# Substitutions in a minibinder against a RovC-like DNA binding domain protein

The starting design is a 69-residue helical minibinder that lays its third helix across a mostly helical surface of its target, the T6SS transcription factor RovC-like DNA binding domain-containing protein from Alphaproteobacteria.

Target sequence: MGRATQTYLDKPPSSQTLTSYDREHMKLYMRLLDAERDGADWREAVQVLFGLDPEHDPEHCRSIHDAHLARAHWMTEHGYRELVRESQRNS

Starting design: SLLERVEAEMEEMFSDLLTPEEFEEVKRENRREAREFGLSSEDAAQLLPYHAIKVRLRKRIEEARRAAQ

This is the structural model for those sequences.
Amino acid sequence: MGRATQTYLDKPPSSQTLTSYDREHMKLYMRLLDAERDGADWREAVQVLFGLDPEHDPEHCRSIHDAHLARAHWMTEHGYRELVRESQRNS
Amino acid sequence: SLLERVEAEMEEMFSDLLTPEEFEEVKRENRREAREFGLSSEDAAQLLPYHAIKVRLRKRIEEARRAAQ
């Protein structure tokens, strides 16, 4: 039973630095960004990547999708700089 | 070294998402930034996922921009 449970929260924890949740879901973030650039509809992305049924409670599914995609974008723009700063303070 | 070990593990883990050439860029950028900020090998290893996401996103964005032109 070494299978990592790929659970997700309704939204990633809000932080100016990487969280353990972020580190555990890096491939999810990459795939969300890929789906966006490939023009995939959010319904397809949430079904494929989260295993959710977008016809069941679509507003909730959209919210989950959008929150994780926004975190993925944040990471590409700003997050690594904060991690670098944190690492320097901890040395 | 710890960083080399983590780099190898990461390359294997993300082999379905990054080409070897892209992962070499990830390693190069990570090591450059680690030198710039004086990071330990442990801290530098923690940043590899960041650089992997950034490298992949940059490549995909550039491909999309060229295809639209």
């Amino acid at each position: 039973m070494g299978r990592a449970t790929q659970t997700y929260l309704d939204k990633p924890p809000s932080s100016q630095t990487l969280t353990s949740y972020d580190r555990e879901h890096m491939k999810l973030y990459m795939r969300l960004l890929d789906a966006e650039r490939d023009g995939a509809d959010w319904r397809e992305a949430v079904q494929v990547l989260f295993g959710l049924d977008p016809e069941h409670d679509p507003e909730h599914c959209r919210s989950i999708h959008d929150a994780h995609l926004a975190r993925a974008h944040w990471m590409t723009e700003h997050g690594y700089r904060e991690l670098v700063r944190e690492s320097q303070r901890n040395s | 070294s710890l960083l080399e070990r983590v780099e190898a593990e990461m390359e294997e883990m993300f082999s379905d998402l990054l080409t070897p050439e892209e992962f070499e860029e990830v390693k190069r950028e990570n090591r450059r930034e680690a030198r710039e900020f004086g990071l330990s090998s442990e801290d530098a290893a923690q940043l590899l996922p960041y650089h992997a996401i950034k490298v992949r996103l940059r490549k995909r964005i550039e491909e999309a921009r060229r295809a639209a032109q």

On that helix, binder Pro49, Tyr50 and Ile53 cover a largely nonpolar patch that includes target Met26, Met30, Met75 and Tyr80. Binder Arg56 and Arg60 pair with target Asp34, and Arg60 also with target Asp38. From the first helix and the following loop, binder Phe14, Asp16 and Leu17 gather around target Lys27, while the second helix reaches target Tyr80 and Val84. All structures and changes in binding described here are computed, not measured.

## 1. L17E

In the starting design, L17E appears inconsequential for predicted binding. Leu17, in the binder's loop, rests against target Lys27 and Met30. Glutamate gives up Met30 and forms a salt bridge with target Arg31, but also approaches the like-charged target Asp34. Elsewhere, binder Lys54 gains contact with target Thr76. These changes may cancel, and the starting design remains the running best.

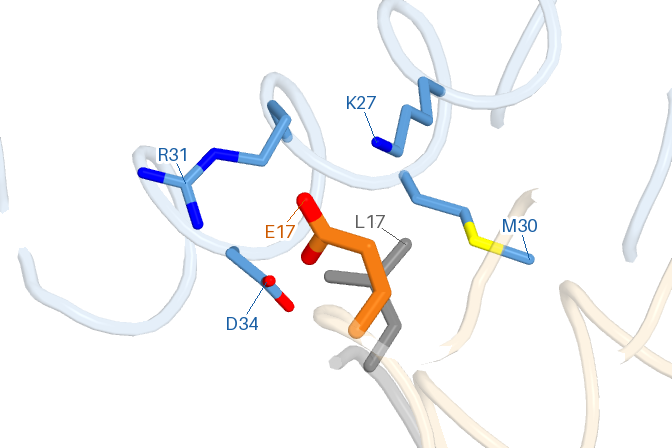
L17E beside target Lys27, Met30, Arg31 and Asp34, with the old side chain gray, the new one orange and target residues blue. In every panel, a dashed line is a polar contact in that particular model; the description keeps to bonds found in a majority of the models.

## 2. L57R+I61E

After L57R+I61E, the binder is predicted to bind more tightly. On its third helix, Leu57 lies against target Leu33 and Thr76, whereas arginine leaves Leu33 and hydrogen bonds to Thr76. Binder residue 61 only grazes target Arg37 before and after, although glutamate offers a complementary charge. Binder Asp43 and Lys54 lose packing against target Ser87 and Tyr80, respectively. Neither substitution can be credited alone, and both enter the running best.

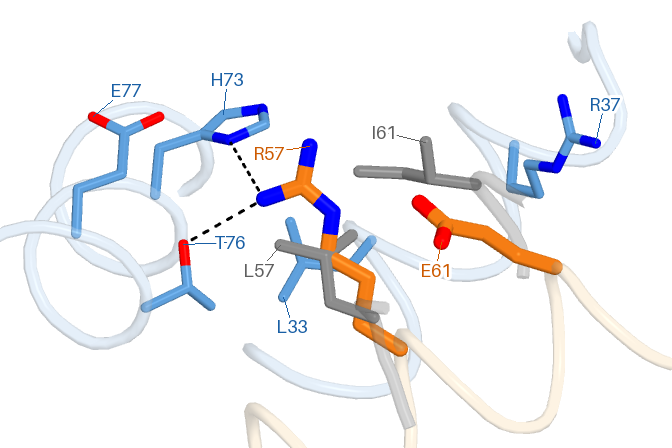
L57R+I61E with target Leu33, Arg37, Thr76 and Glu77.

## 3. F14D+E61D

Against the target, the F14D+E61D mutant is predicted to perform worse than the running best. Binder Phe14 spans target Met26, Lys27 and Met30, of which aspartate keeps only Met26. Binder Asp61 gains a salt bridge with target Arg37, and binder Met10 reaches Met26. These gains plausibly fail to repay the exchange of an aromatic ring for a charge beside two methionines.

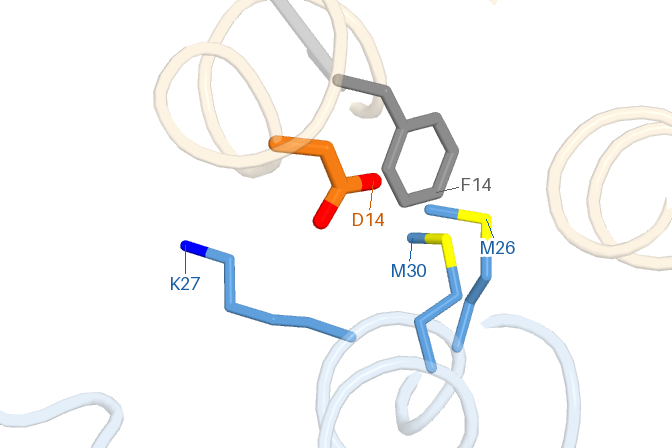
F14D with target Met26, Lys27 and Met30.

## 4. E61R

The binder is changed by E61R, and the computed result is impaired binding. Arginine makes fuller contact with target Arg37 than glutamate does, but it brings two positive charges together. Charge therefore seems to matter more here than added contact.

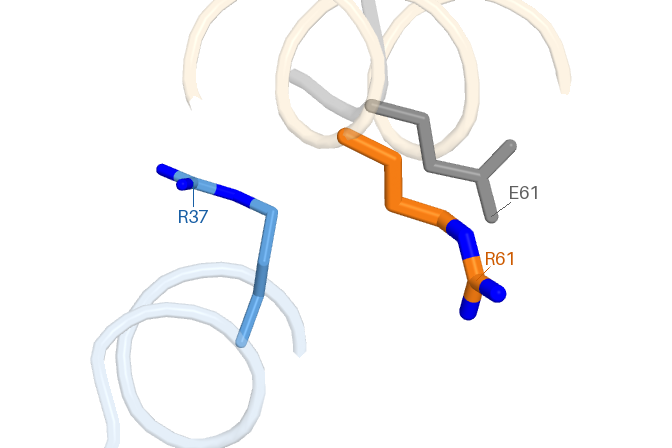
E61R with target Arg37.

## 5. E33K

It seems that E33K, when placed in the running best, makes no real difference to predicted binding. Neither glutamate nor lysine at this second-helix position holds a lasting contact with the target, which may explain why the charge reversal is tolerated. The running best is unchanged.

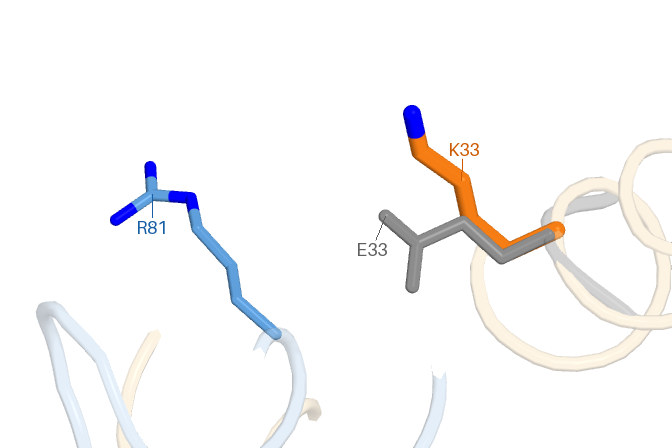
E33K with target Arg81.

## 6. D16K+D43L

After D16K+D43L, the binder is expected to bind more loosely. Binder Asp16 forms salt bridges with target Lys27 and Arg31, and lysine loses both. Binder residue 43 has no stable partner on the target in either form, while binder Phe37 loses contact with target Val84. The broken charge pairs are the likelier cause, though the substitutions are not tested separately.

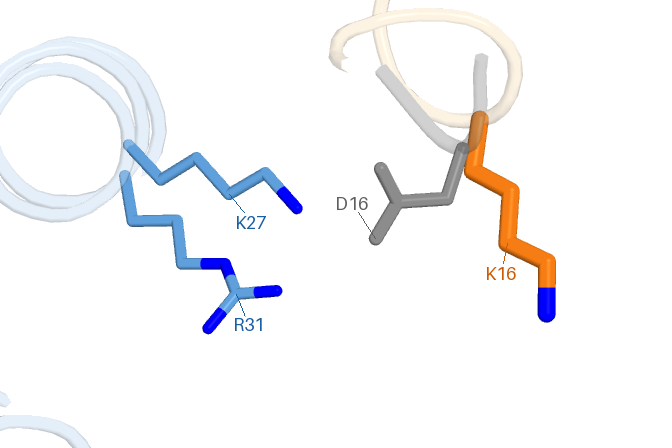
D16K with target Lys27 and Arg31.

## 7. R57T

The R57T mutant is predicted to perform on par with the running best. Threonine gives up the hydrogen bond to target Thr76 and only brushes that residue and target Leu33. The bond thus appears dispensable, which cautions against crediting it for the gain in mutant 2. The binder keeps Arg57.

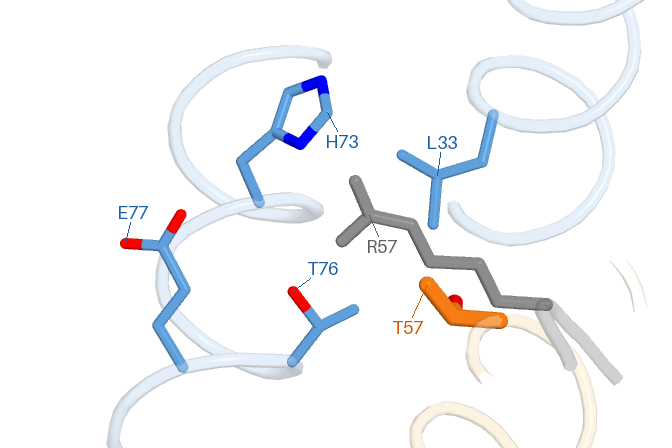
R57T with target Leu33, His73, Thr76 and Glu77.

## 8. E33I+Y50F

The binder is changed by E33I+Y50F, with no net effect on modelled binding. In the running best, binder Tyr50 hydrogen bonds to the backbone of target Leu18. Phenylalanine cannot, but it keeps the contacts with target Leu18, Trp74, Met75, Gly79 and Tyr80 and adds Leu83. Binder Ile33 just skims target Val84. The hydroxyl seems unnecessary, and neither substitution is carried forward.

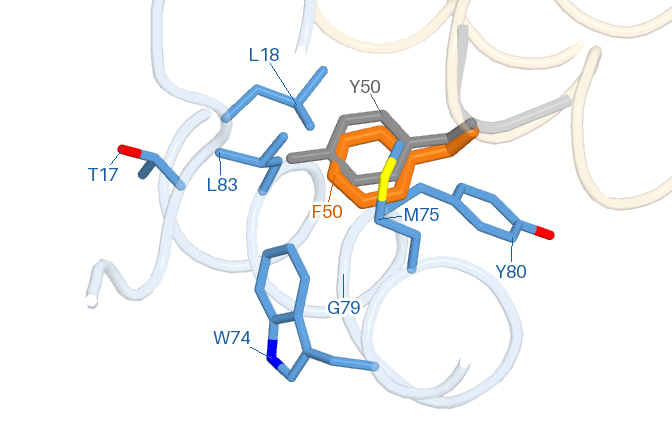
Y50F with target Leu18, Trp74, Met75, Tyr80 and Leu83.

## 9. L17Q+R57T

Placed in the running best, L17Q+R57T appears unfavorable to predicted binding. The mutant cannot be positioned reliably, so its contacts are unknown. Removing binder Leu17 from target Lys27 and Met30 could contribute, yet L17E is tolerated in the starting design, as is R57T alone in the running best. The cost may lie in glutamine itself or in the combination.

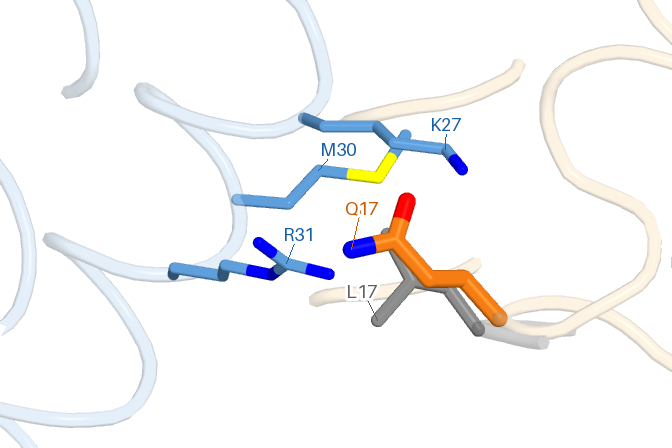
L17Q with target Lys27, Met30 and Arg31.

## 10. Y50I

After Y50I, the binder is predicted to bind much as before. Isoleucine loses the backbone hydrogen bond and the contacts with target Trp74 and Gly79, but sits against target Leu18, Met75, Tyr80 and Leu83. Together with mutant 8, this suggests that a sizeable hydrophobic side chain suffices, aromatic or not. The binder retains Tyr50.

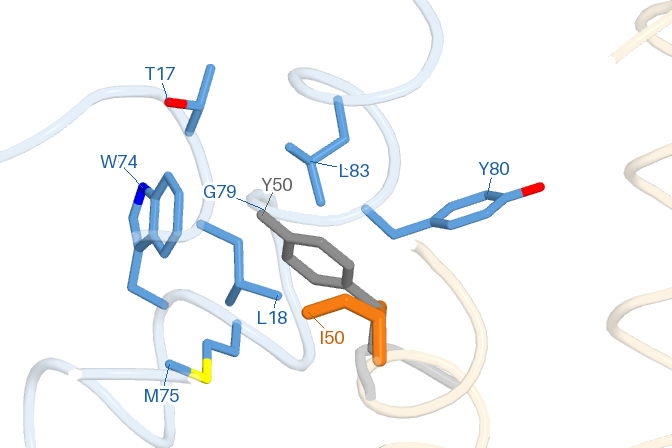
Y50I with target Leu18, Trp74, Met75, Tyr80 and Leu83.

## 11. D16N+R60D

The D16N+R60D mutant is predicted to perform far worse than the running best, and it yields no trustworthy bound structure. Asparagine removes the charge that pairs binder Asp16 with target Lys27 and Arg31. Aspartate in place of binder Arg60 would face target Asp34 and Asp38, probably turning attraction into repulsion. Either change or both may be responsible.

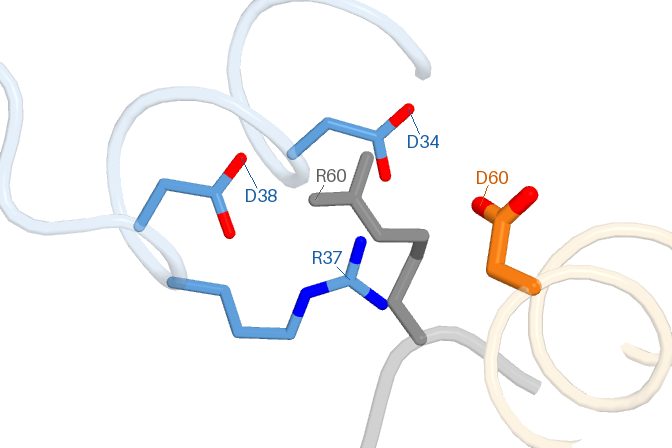
R60D with target Asp34, Arg37 and Asp38.

## 12. R56M

The binder is changed by R56M, and predicted binding weakens. On the third helix, methionine preserves the contact with target Met30 but cannot form arginine's salt bridge with target Asp34. Binder Tyr50 also loses contact with target Gly79. The positive charge appears to supply something that a long nonpolar side chain does not.

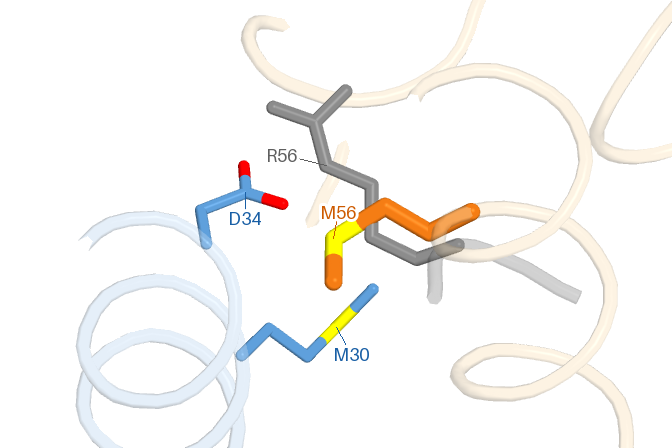
R56M with target Met30 and Asp34.

## 13. D16S+R60D

It seems that D16S+R60D is strongly unfavorable to predicted binding. The binder's placement is again uncertain. Serine, like asparagine, offers no charge to target Lys27 and Arg31, and binder Asp60 would still confront target Asp34 and Asp38. Because both R60D mutants also remove binder Asp16, the loss cannot be assigned to one position.

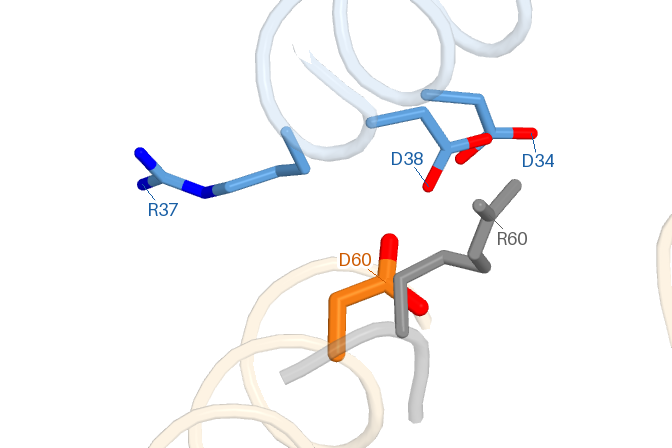
R60D alongside target Asp34, Arg37 and Asp38.

## 14. L17I+I53A

After L17I+I53A, the binder is expected to bind much more loosely, and no dependable complex emerges. In the running best, binder Ile53 nestles among target Met26, Tyr29, Met30, Met75 and Thr76, a space that alanine would leave largely empty. This is a plausible cause, although the altered branching of binder residue 17 may also contribute.

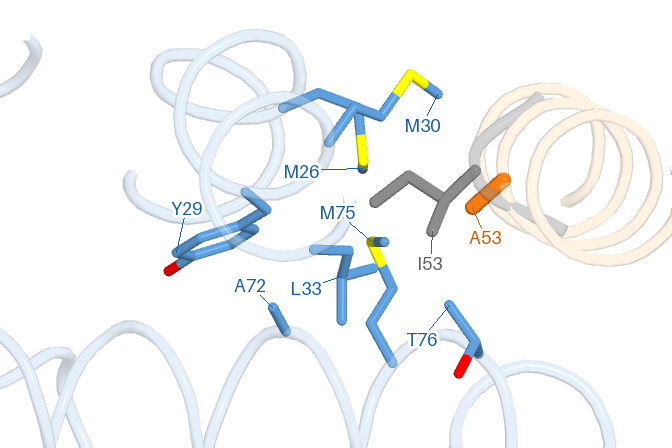
I53A with target Met26, Tyr29, Met30, Met75 and Thr76.

## 15. P49V

Against the target, the P49V mutant is predicted to perform worse than the running best. Pro49, in the binder's third helix, touches target Leu18 and Met26. Valine is also nonpolar, so proline's compact ring or its effect on helix shape may be what matters. The mutant's bound arrangement is too uncertain to tell.

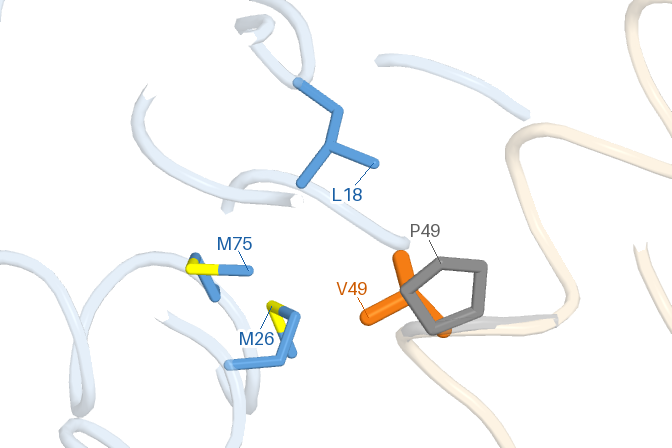
P49V with target Leu18, Met26 and Met75.

## 16. Q46D+I53W

The binder is changed by Q46D+I53W, and what follows is a large predicted impairment, with no reliable placement on the target. Binder Gln46 has only glancing contact with target Leu18 and Arg23, whereas binder Ile53 is closely surrounded. Tryptophan may overfill the space that alanine underfills, but a contribution from Q46D cannot be excluded.

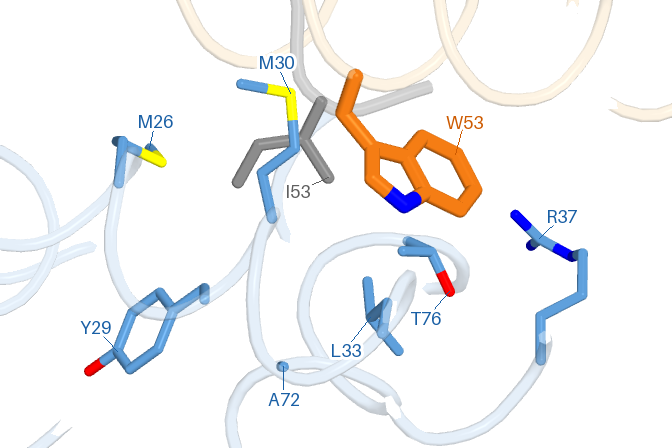
I53W with target Met26, Tyr29, Met30, Leu33 and Thr76.

## 17. Y50F+R56M

In the running best, Y50F+R56M appears unfavorable to modelled binding. Binder Phe50 trades the hydrogen bond to target Leu18 for contact with target Leu83. Binder Met56 touches target Met30 and Leu33 but lacks the salt bridge to Asp34. Since R56M is also unfavorable alone, it probably accounts for the decline.

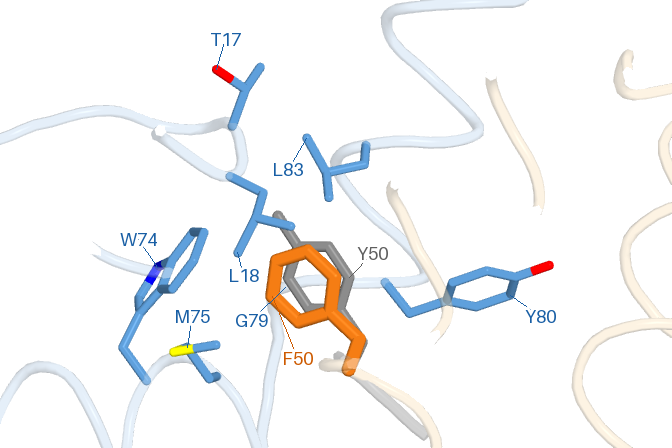
Y50F alongside target Leu18, Trp74, Met75, Tyr80 and Leu83.

## 18. E33D

After E33D, the binder is predicted to bind more tightly. Binder Glu33 has no persistent target contact in the running best, and the shorter aspartate, with the same charge, only grazes target Tyr80. So light a contact does not explain the gain. E33D joins the running best.

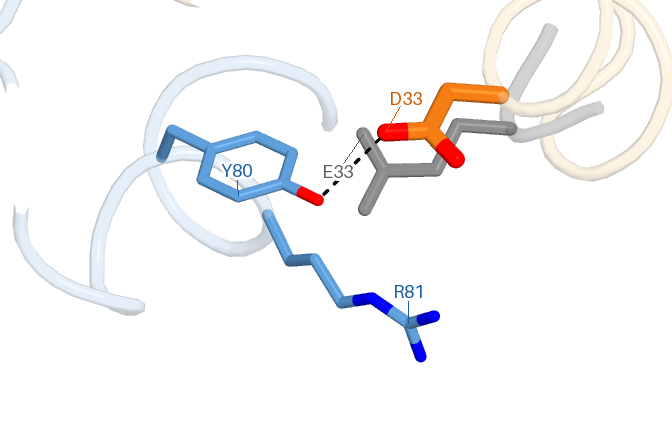
E33D with target Tyr80 and Arg81.

## 19. L47G+K54I

The L47G+K54I mutant is predicted to perform far better than the running best. Binder Gly47 gives up leucine's contact with target Val84 and lightly meets target Tyr80 and Leu83. Binder Ile54 keeps lysine's contact with target Thr76 but leaves Tyr80. Meanwhile, binder Asp33 and Phe37 settle against target Tyr80, and binder Gln46 against target Leu83. The shorter side chains may let their neighbors close in, though their separate effects are unknown. Both substitutions are kept.

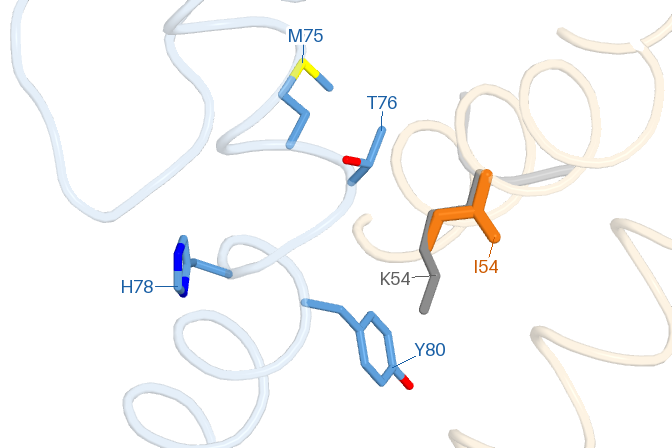
K54I with target Met75, Thr76, His78 and Tyr80.

## The final design and what the target favors

The best design overall carries E33D+L47G+K54I+L57R+I61E. It is predicted to bind far better than the start, and its interface is modelled with confidence.

Final design: SLLERVEAEMEEMFSDLLTPEEFEEVKRENRRDAREFGLSSEDAAQGLPYHAIIVRRRKREEEARRAAQ

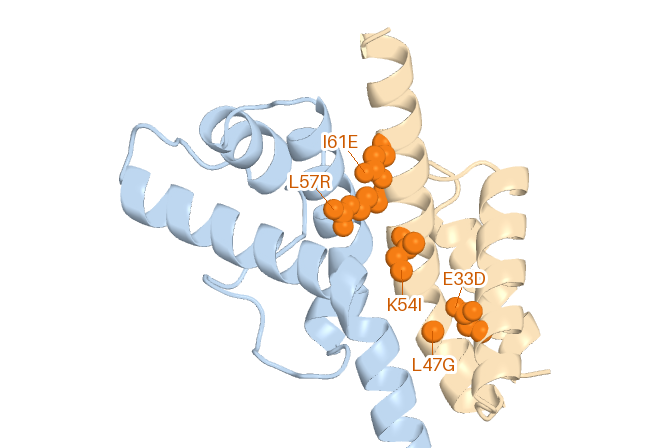
The final complex, with the target pale blue, the binder pale orange and side chains that differ from the start as orange spheres.

The predictions favor a hydrophobic center on the binder: Phe14 against target Met26 and Met30, Pro49 against target Leu18 and Met26, and a medium-sized side chain such as Ile53 between target Met30 and Met75. Binder position 50 accepts tyrosine, phenylalanine or isoleucine. Around target Tyr80, they favor binder Asp33 and the combination of Gly47 with Ile54.

Around this center, they favor complementary charges. Binder Asp16 faces target Lys27 and Arg31, binder Arg56 and Arg60 face the acidic patch of target Asp34 and Asp38, and binder Glu61 pairs with target Arg37 in the final model. Binder Arg57 engages target Thr76 and Glu77 there, although threonine serves about as well in an earlier design.

The predictions argue against removing the charge at binder position 56, placing arginine at 61 or exchanging Pro49 for valine. On the less direct evidence of paired substitutions, they also disfavor losing the native charges at 16 and 60, putting an acid at 14, and making residue 53 much smaller or much larger.